Shaping a minibinder for a PadR family regulator

The surface this binder covers is mostly helical, with exposed tyrosines and valines flanked by lysines and arginines. It belongs to a PadR family transcriptional regulator from an unclassified Vulcanisaeta. All structures and outcomes here are computed, with nothing measured experimentally.

Target sequence: MSQKALNRLMAKLTKENLWIYVVKLLMERPMYGYEIAREVRERFNINITNVGVYVVLYKMERDGLVETFMSDGSKMYRLSRKPWSFG

Starting 90-residue binder: DEEEEYAKEEELTREALEIIEDFFSNPDSEDVEEAIEKLLSLPPKDAKRIASILFEILYDDYDDVDEELIKEFARILLKEVEKYSKKRKQ

Predicted structure:
Amino acid sequence: MSQKALNRLMAKLTKENLWIYVVKLLMERPMYGYEIAREVRERFNINITNVGVYVVLYKMERDGLVETFMSDGSKMYRLSRKPWSFG
Amino acid sequence: DEEEEYAKEEELTREALEIIEDFFSNPDSEDVEEAIEKLLSLPPKDAKRIASILFEILYDDYDDVDEELIKEFARILLKEVEKYSKKRKQ
């Protein structure tokens, strides 16, 4: 497997599993999008673009895993109030 | 500023994602070409960034959905980019 192909596979697997790390962060407290992006990079050592983080958050909100609200004029994310079934 | 950079990228990404999702929902629609043309009419820095974002989303999030639709979207985007480049040279 070429280094480029390996890198692409790793990026795809990282993005598919990012929602798990976002859930772990939001279990601690609500966060702004930029905080989520920073925390996933620093705490979980995940290499992902701001575009990638936004797309994951968009999909999580669409799927009902997170909700948004305005705080200090900026959008914050929190876990949905609906029941959760995860570890 | 980390917050300002993220907010700018968020806005551009939201616009790009809407275009891509509209295309995959209705691939025969002509609205996609018009939407891409409008985004590319922004100041050169933003237009270049949106084109980059469109390709990033397409190949990271849609590359295994339908290869022919991905090729068609890429064809449309390249056509609009070429139009944009020609106008700038005038």
């Amino acid at each position: 497997m070429s280094q480029k192909a390996l890198n692409r596979l790793m990026a795809k697997l990282t993005k598919e599993n990012l929602w798990i790390y976002v859930v772990k962060l939001l279990m601690e407290r609500p966060m702004y999008g930029y905080e989520i992006a920073r925390e996933v990079r620093e705490r979980f050592n995940i290499n992902i673009t701001n575009v990638g983080v936004y797309v994951v958050l968009y999909k999580m909100e669409r799927d009902g895993l997170v909700e948004t609200f305005m705080s200090d004029g900026s959008k914050m994310y929190r876990l949905s109030r609906k029941p959760w079934s995860f570890g | 500023d980390e917050e300002e950079e993220y907010a700018k990228e968020e806005e551009l990404t939201r616009e790009a994602l809407e275009i891509i999702e509209d295309f995959f929902s209705n691939p025969d629609s002509e609205d996609v070409e018009e939407a891409i043309e409008k985004l590319l009419s922004l100041p050169p820095k933003d237009a270049k960034r949106i084109a980059s974002i469109l390709f990033e989303i397409l190949y990271d999030d849609y590359d295994d959905v339908d290869e022919e639709l991905i090729k068609e979207f890429a064809r449309i985007l390249l056509k609009e980019v070429e139009k944009y480049s020609k106008k700038r040279k005038q």

Each round makes swaps in the binder and compares the result with the working design, the best so far.

Round 1. Problem: In helix 1, binder Tyr6 lies against target Gly33, Tyr34, Ala37 and Asn50, and Leu17 against target Tyr54 and Tyr58; Ile53 in helix 3 meets target Val51. Do Y6R, L17F and I53L improve binding? Solution: No, predicted binding falls sharply. No reliable bound arrangement emerges, so contacts cannot identify the cause.

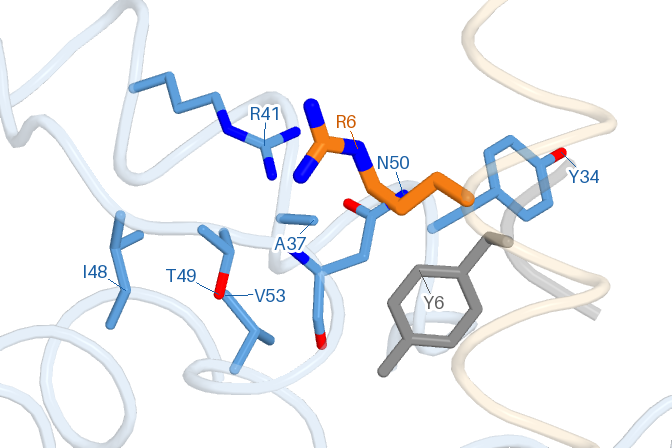
Y6R overlaid on the earlier pose near target Tyr34 and Asn50, with the old side chain gray, the new orange and target residues blue. In every panel, a dashed line is a polar contact in that particular model; only those that persist from model to model count as bonds in the text.

Round 2. Problem: Could Y6H and L17Y, changing those same helix 1 contacts, cost the binder some grip? Solution: No, the predicted grip tightens, and this becomes the working design. His6 keeps only target Tyr34, while Tyr17 spans target Val55, Tyr58 and Lys59. Binder Glu10 gains a hydrogen bond to target Tyr77. The broad ring at 17 may cover this patch better, though neither swap is tested alone.

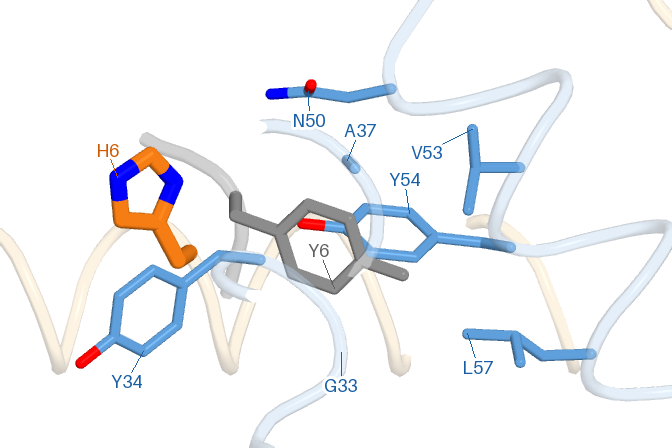
Y6H near target Tyr34 and Asn50.

Round 3. Problem: In helix 3, binder Glu56 hydrogen-bonds to target Thr49, Tyr59's backbone bonds to target Arg8, and Asp61 forms salt bridges with target Lys15 and Lys59. What would you expect from E56Q, Y59M and D61N? Solution: Expect weaker binding. Gln56 keeps its hydrogen bond, but Met59 loses contact and Asn61 only grazes the lysines. Removing negative charge beside them probably contributes.

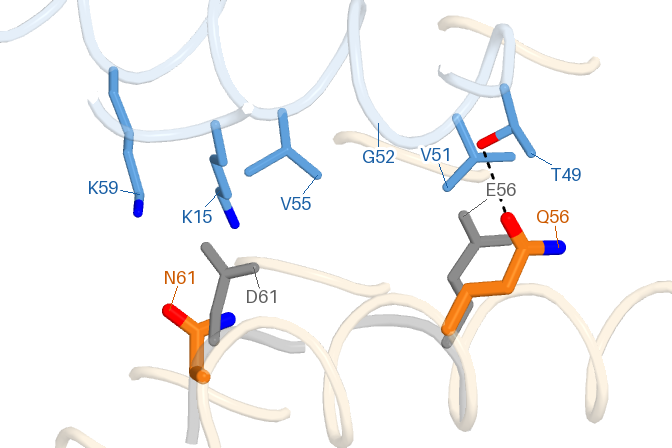
E56Q and D61N near target Thr49, Lys15 and Lys59.

Round 4. Problem: Binder Thr13 rests on target Val51 and Tyr54, Ile53 on Val51, and Tyr59 bonds to target Arg8. Is the T13V, I53L, Y59D variant better, worse or the same? Solution: Much worse, by prediction. Val13 and Leu53 keep their partners, but Asp59 loses the arginine despite its complementary charge, perhaps because the backbone shifts.

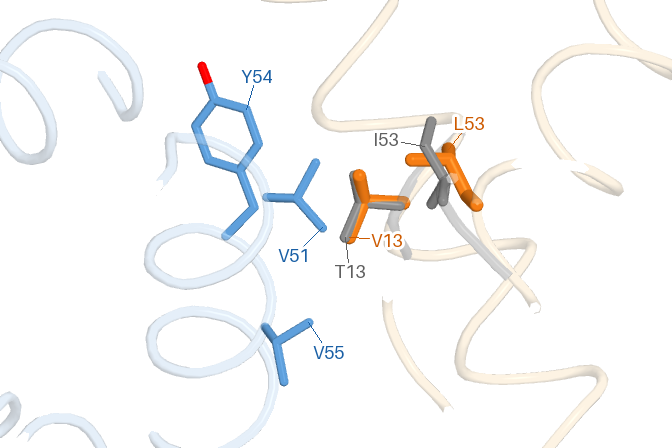
T13V and I53L near target Val51 and Tyr54.

Round 5. Problem: Binder His6 touches target Tyr34, Tyr59 holds target Arg8, and Asp60 brushes target Lys15. How do H6E, Y59E and D60E alter the interaction? Solution: The modelled interaction is greatly diminished, with no dependable placement left to explain why. Extra acids are no guarantee, even against a basic surface.

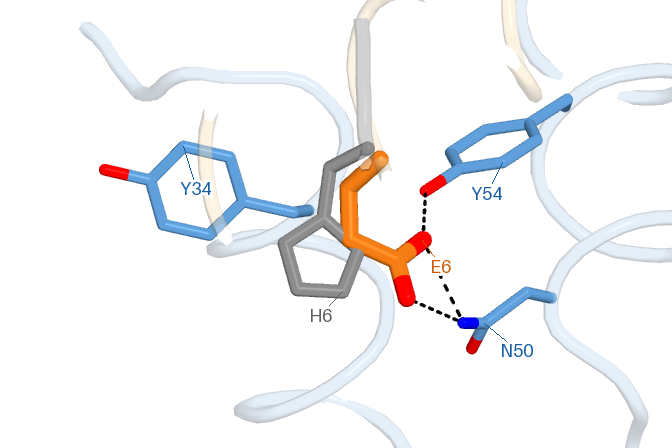
H6E near target Tyr34 and Asn50.

Round 6. Problem: Binder Leu40 in helix 2 has no lasting target contact, while Glu56 meets target Thr49 and Val51. Can L40Y with E56Q be regarded as beneficial? Solution: No, the pair is predicted to be detrimental. Tyr40 stays off the interface and Gln56 retains only Val51. The lost Thr49 contact may matter, as may extra bulk in the binder's fold.

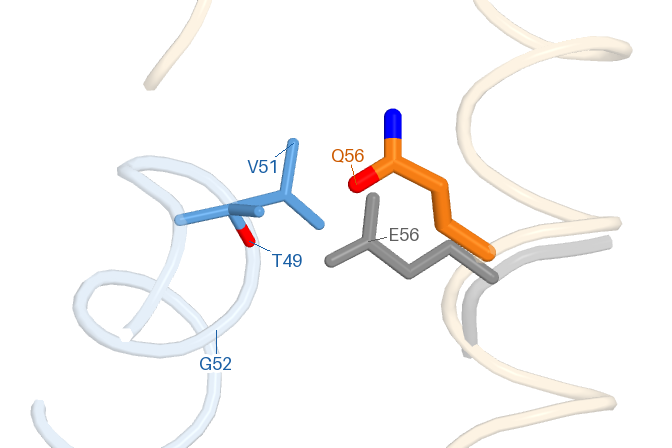
E56Q near target Thr49 and Val51.

Round 7. Problem: Binder His6 touches target Tyr34, Glu9 hydrogen-bonds to target Asn50, and Glu21 pairs with target Arg62. Do H6Q, E9R and E21K strengthen binding? Solution: No, computed binding is far worse, and the docking becomes uncertain. Two charge reversals plausibly repel this basic face, especially with Lys21 facing an arginine.

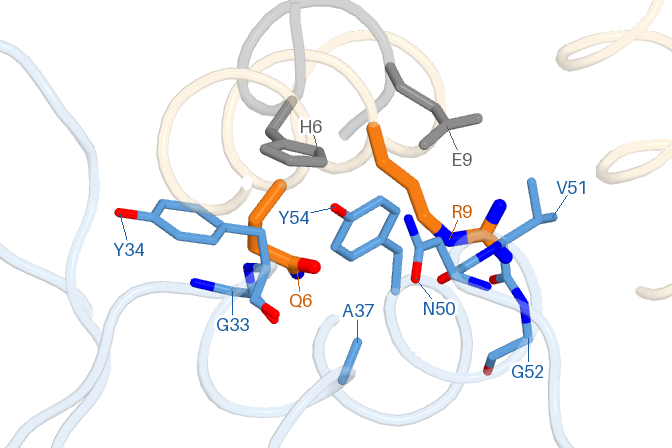
E9R and H6Q overlaid on the earlier pose near target Tyr34, Asn50 and Tyr54.

Round 8. Problem: Binder Arg14 lies on target Tyr58, near the like-charged target Lys75; loop residue Val65 makes no steady contact. Could R14K and V65S loosen the grip? Solution: Yes, the predicted grip loosens greatly, and no trustworthy complex forms. Lysine lacks arginine's flat guanidinium group, which may suit the tyrosine ring, but Ser65 could also contribute.

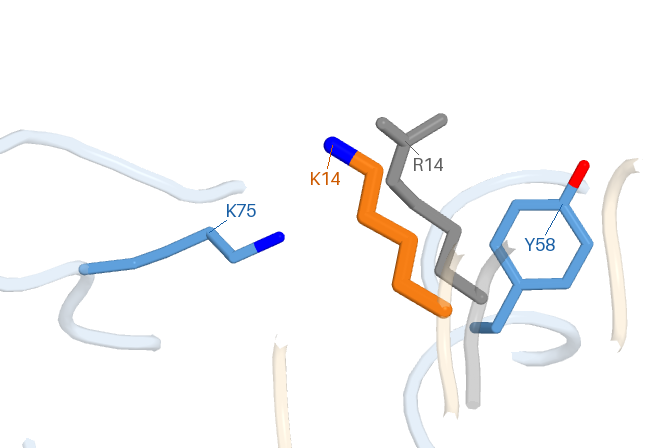
R14K overlaid on the earlier pose near target Tyr58 and Lys75.

Round 9. Problem: Binder Tyr59 bonds to target Arg8, and loop residue Asp63 forms salt bridges with target Arg8 and Lys12. What should Y59A and D63P do? Solution: Expect weaker binding. Both positions lose their hold. Proline cannot replace the charge pairing and may also distort the loop.

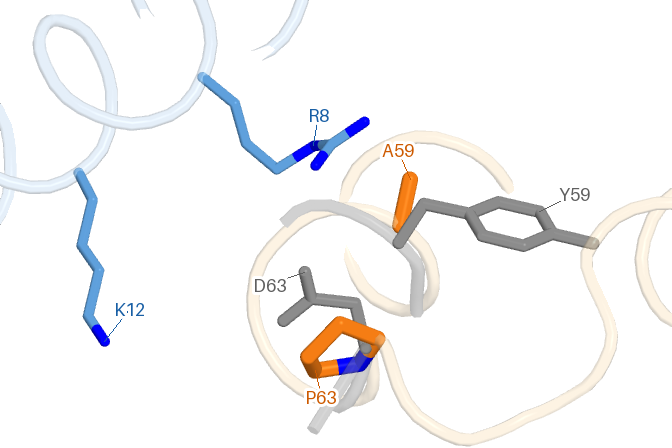
D63P and Y59A near target Arg8 and Lys12.

Round 10. Problem: Binder Glu10 touches target Tyr54 and hydrogen-bonds to target Tyr77, while Ile57 rests on target Val55. How does E10L with I57V compare with the working design? Solution: Worse, in the prediction. Leu10 meets target Tyr54 and Lys75 but cannot make the hydrogen bond, and the shorter Val57 scarcely reaches target Val51 and Val55. Either loss could matter.

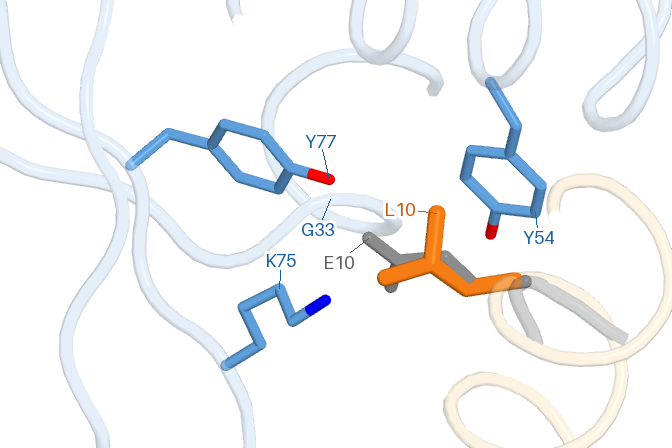
E10L near target Tyr54, Lys75 and Tyr77.

Round 11. Problem: Binder Glu10 engages target Tyr54 and Tyr77, and Arg14 covers target Tyr58. How do E10D and R14H change the interaction? Solution: It is predicted to be much diminished. Yet Asp10 keeps its contacts, and His14 adds hydrogen bonds to target Lys75 and the Tyr54 backbone. Binder Glu56 stops packing against target Thr49, but the contacts hardly explain so large a drop.

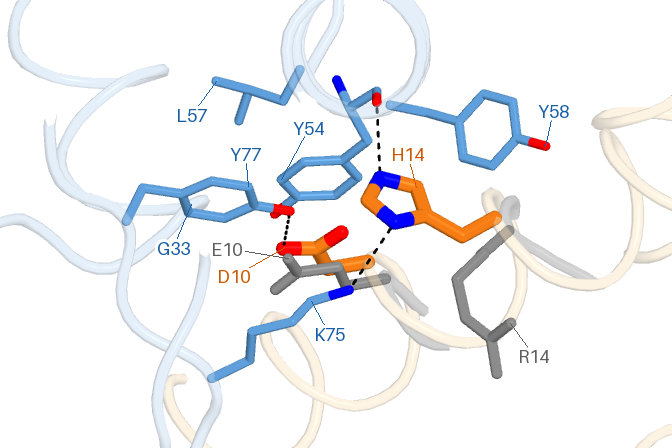
E10D and R14H near target Tyr54, Tyr58, Lys75 and Tyr77.

Round 12. Problem: Binder Glu3 and Glu9 hydrogen-bond to target Tyr34 and Asn50 respectively, and Asp60 skims target Lys15. Are E3Q, E9H and D60N beneficial? Solution: No, they are computed to be detrimental. Gln3 bonds to target Tyr32 instead, His9 lies on target Val51 and Tyr54 without the Asn50 bond, and Asn60 remains marginal. Losing three acids may reduce electrostatic attraction.

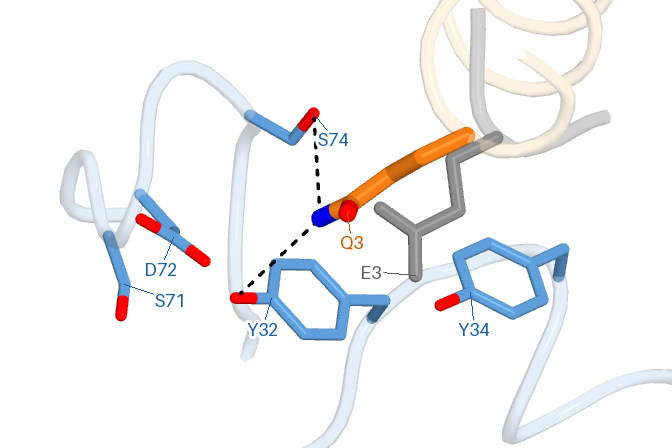
E3Q near target Tyr32 and Tyr34.

Round 13. Problem: Binder Glu10 reaches target Tyr54 and Tyr77, and Thr13 sits on target Val51 and Tyr54. Do E10G and T13V improve binding? Solution: No, predicted binding drops steeply. Val13 adds target Val55, but Gly10 loses Tyr77 and hardly meets Tyr54. Glycine probably leaves a gap and may destabilize the helix.

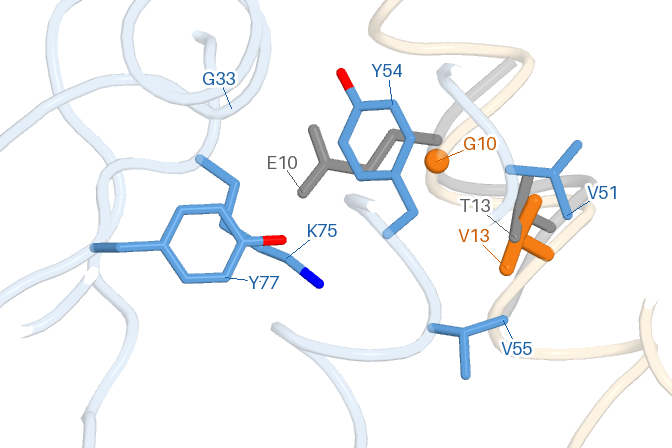
T13V and E10G near target Val51, Tyr54 and Tyr77.

Round 14. Problem: Binder Arg14 leans on target Tyr58, and Ile53 on target Val51. Could R14K and I53A cost some grip? Solution: Yes, a great deal in the model. Both keep their partners, but binder Glu56 lets go of target Thr49 and Val51. The smaller alanine may let helix 3 shift, though Lys14 is also suspect.

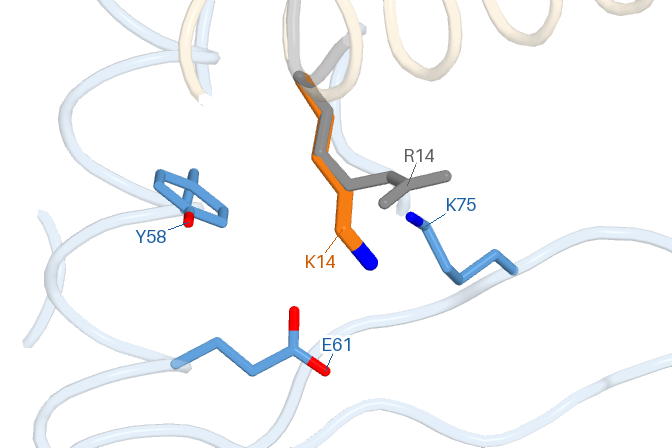
R14K near target Tyr58, Glu61 and Lys75.

Round 15. Problem: Binder Glu9, Glu10 and Tyr59 hydrogen-bond to target Asn50, Tyr77 and Arg8 respectively. What would you expect from E9M, E10L and Y59D? Solution: Expect far weaker binding. Met9 and Leu10 still lie against target Tyr54, but all three bonds disappear. Nonpolar contact apparently fails to compensate.

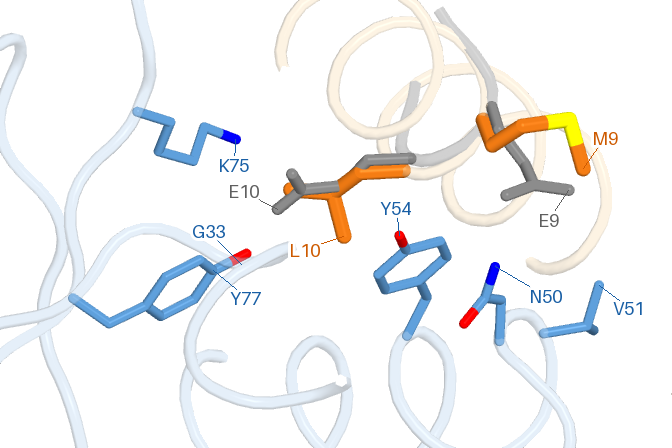
E10L and E9M near target Asn50, Tyr54 and Tyr77.

Round 16. Problem: Binder Ile53 touches target Val51, and Tyr59 bonds to target Arg8. Is I53L with Y59E better, worse or the same? Solution: Far worse, as computed. The binder has no convincing docked position, so the cause stays open. Both swaps have appeared in other weakened variants, but never alone.

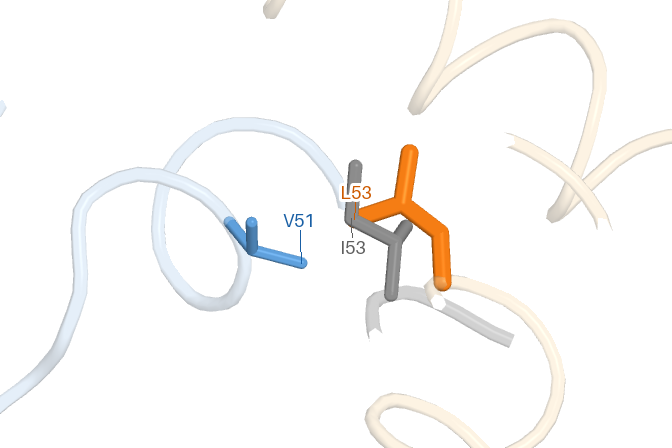
I53L near target Val51.

Round 17. Problem: Binder Thr13 contacts target Val51 and Tyr54, Glu18 hydrogen-bonds to target Tyr58, and Ile70 in helix 4 is off the interface. How do T13A, E18I and I70L alter the interaction? Solution: The predicted interaction is enhanced, making this the working design. Ala13 keeps both partners, Ile18 rests on Tyr58 without the bond, and binder Glu9 and Ile57 gain target Val51. Small, helix-favoring alanine may allow closer seating while isoleucine suits the ring, but the credit cannot be divided.

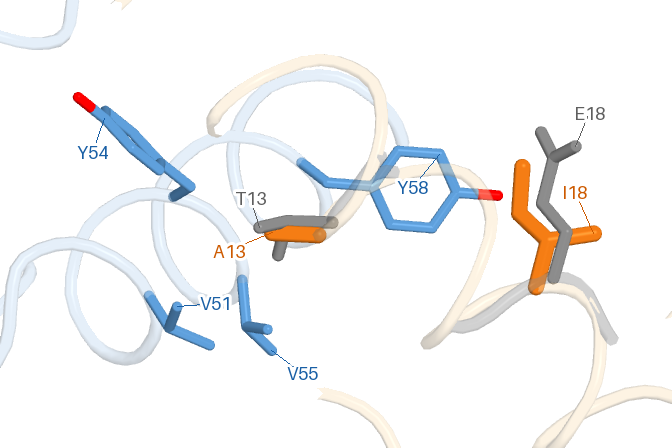
T13A and E18I near target Val51, Tyr54 and Tyr58.

Round 18. Problem: Binder Glu21 pairs with target Arg62, and Tyr59 bonds to target Arg8. Can E21M and Y59L be considered beneficial? Solution: No, they are predicted to be highly detrimental. Met21 loses contact, Leu59 merely brushes target Lys12, and binder Asp63 loses its salt bridge to Arg8. Weakening two separate charged anchors is a likely reason.

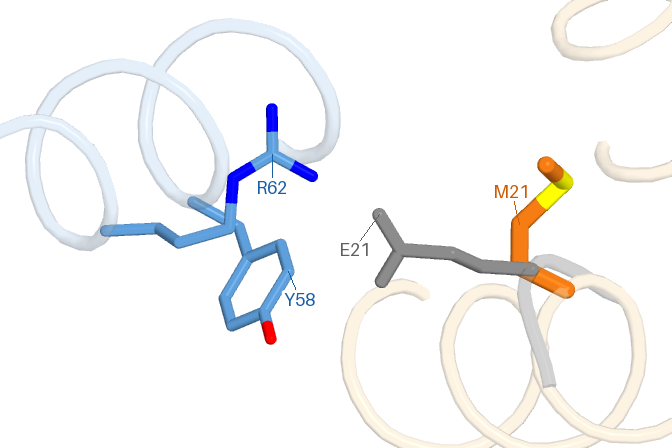
E21M near target Tyr58 and Arg62.

Round 19. Problem: Binder Arg14 covers target Tyr58 and now pairs with target Glu61; Ile50 in helix 3 and Lys71 in helix 4 make no steady contact. Do R14K, I50L and K71R improve binding? Solution: No, modelled binding is far worse. Lys14 keeps Tyr58 but loses the salt bridge, while Leu50 and Arg71 remain off the interface. Arginine's reach and shape probably matter, though effects on the fold remain possible.

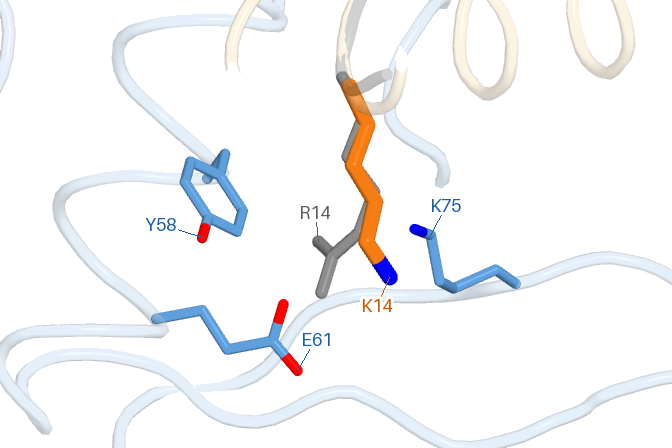
R14K near target Tyr58, Glu61 and Lys75.

The best design comes from round 17 and carries Y6H, T13A, L17Y, E18I and I70L. It is predicted to bind far better than the start, with a confidently modelled interface.

Final sequence: DEEEEHAKEEELAREAYIIIEDFFSNPDSEDVEEAIEKLLSLPPKDAKRIASILFEILYDDYDDVDEELLKEFARILLKEVEKYSKKRKQ

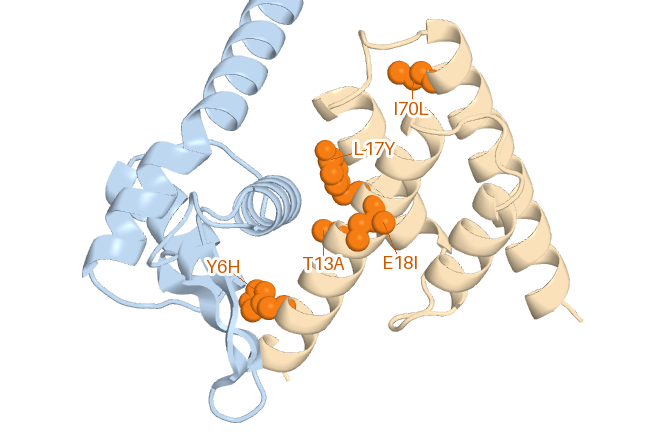
The final complex, with the target pale blue, the binder pale orange and changed side chains as orange spheres.

What does this target want? The predictions favor close packing over its Val51, Tyr54, Val55 and Tyr58, supplied by a small binder residue at 13, tyrosine at 17 and isoleucines at 18, 53 and 57, with His6 against target Tyr34. Around this center they favor binder Glu10 for target Lys75 and Tyr77, Arg14 for target Tyr58 and Glu61, and Glu56 for target Thr49. Acids meet the basic rim: binder Glu21 pairs with target Arg62, and binder Asp60, Asp61, Asp63 and Asp64 with target Arg8, Lys12, Lys15 and Lys59.

The predictions disfavor neutralizing or reversing those acids, and every variant replacing binder Glu10, Arg14, Ile53 or Tyr59 fares worse, even with conservative swaps. Because swaps always come in groups, these preferences remain inferences.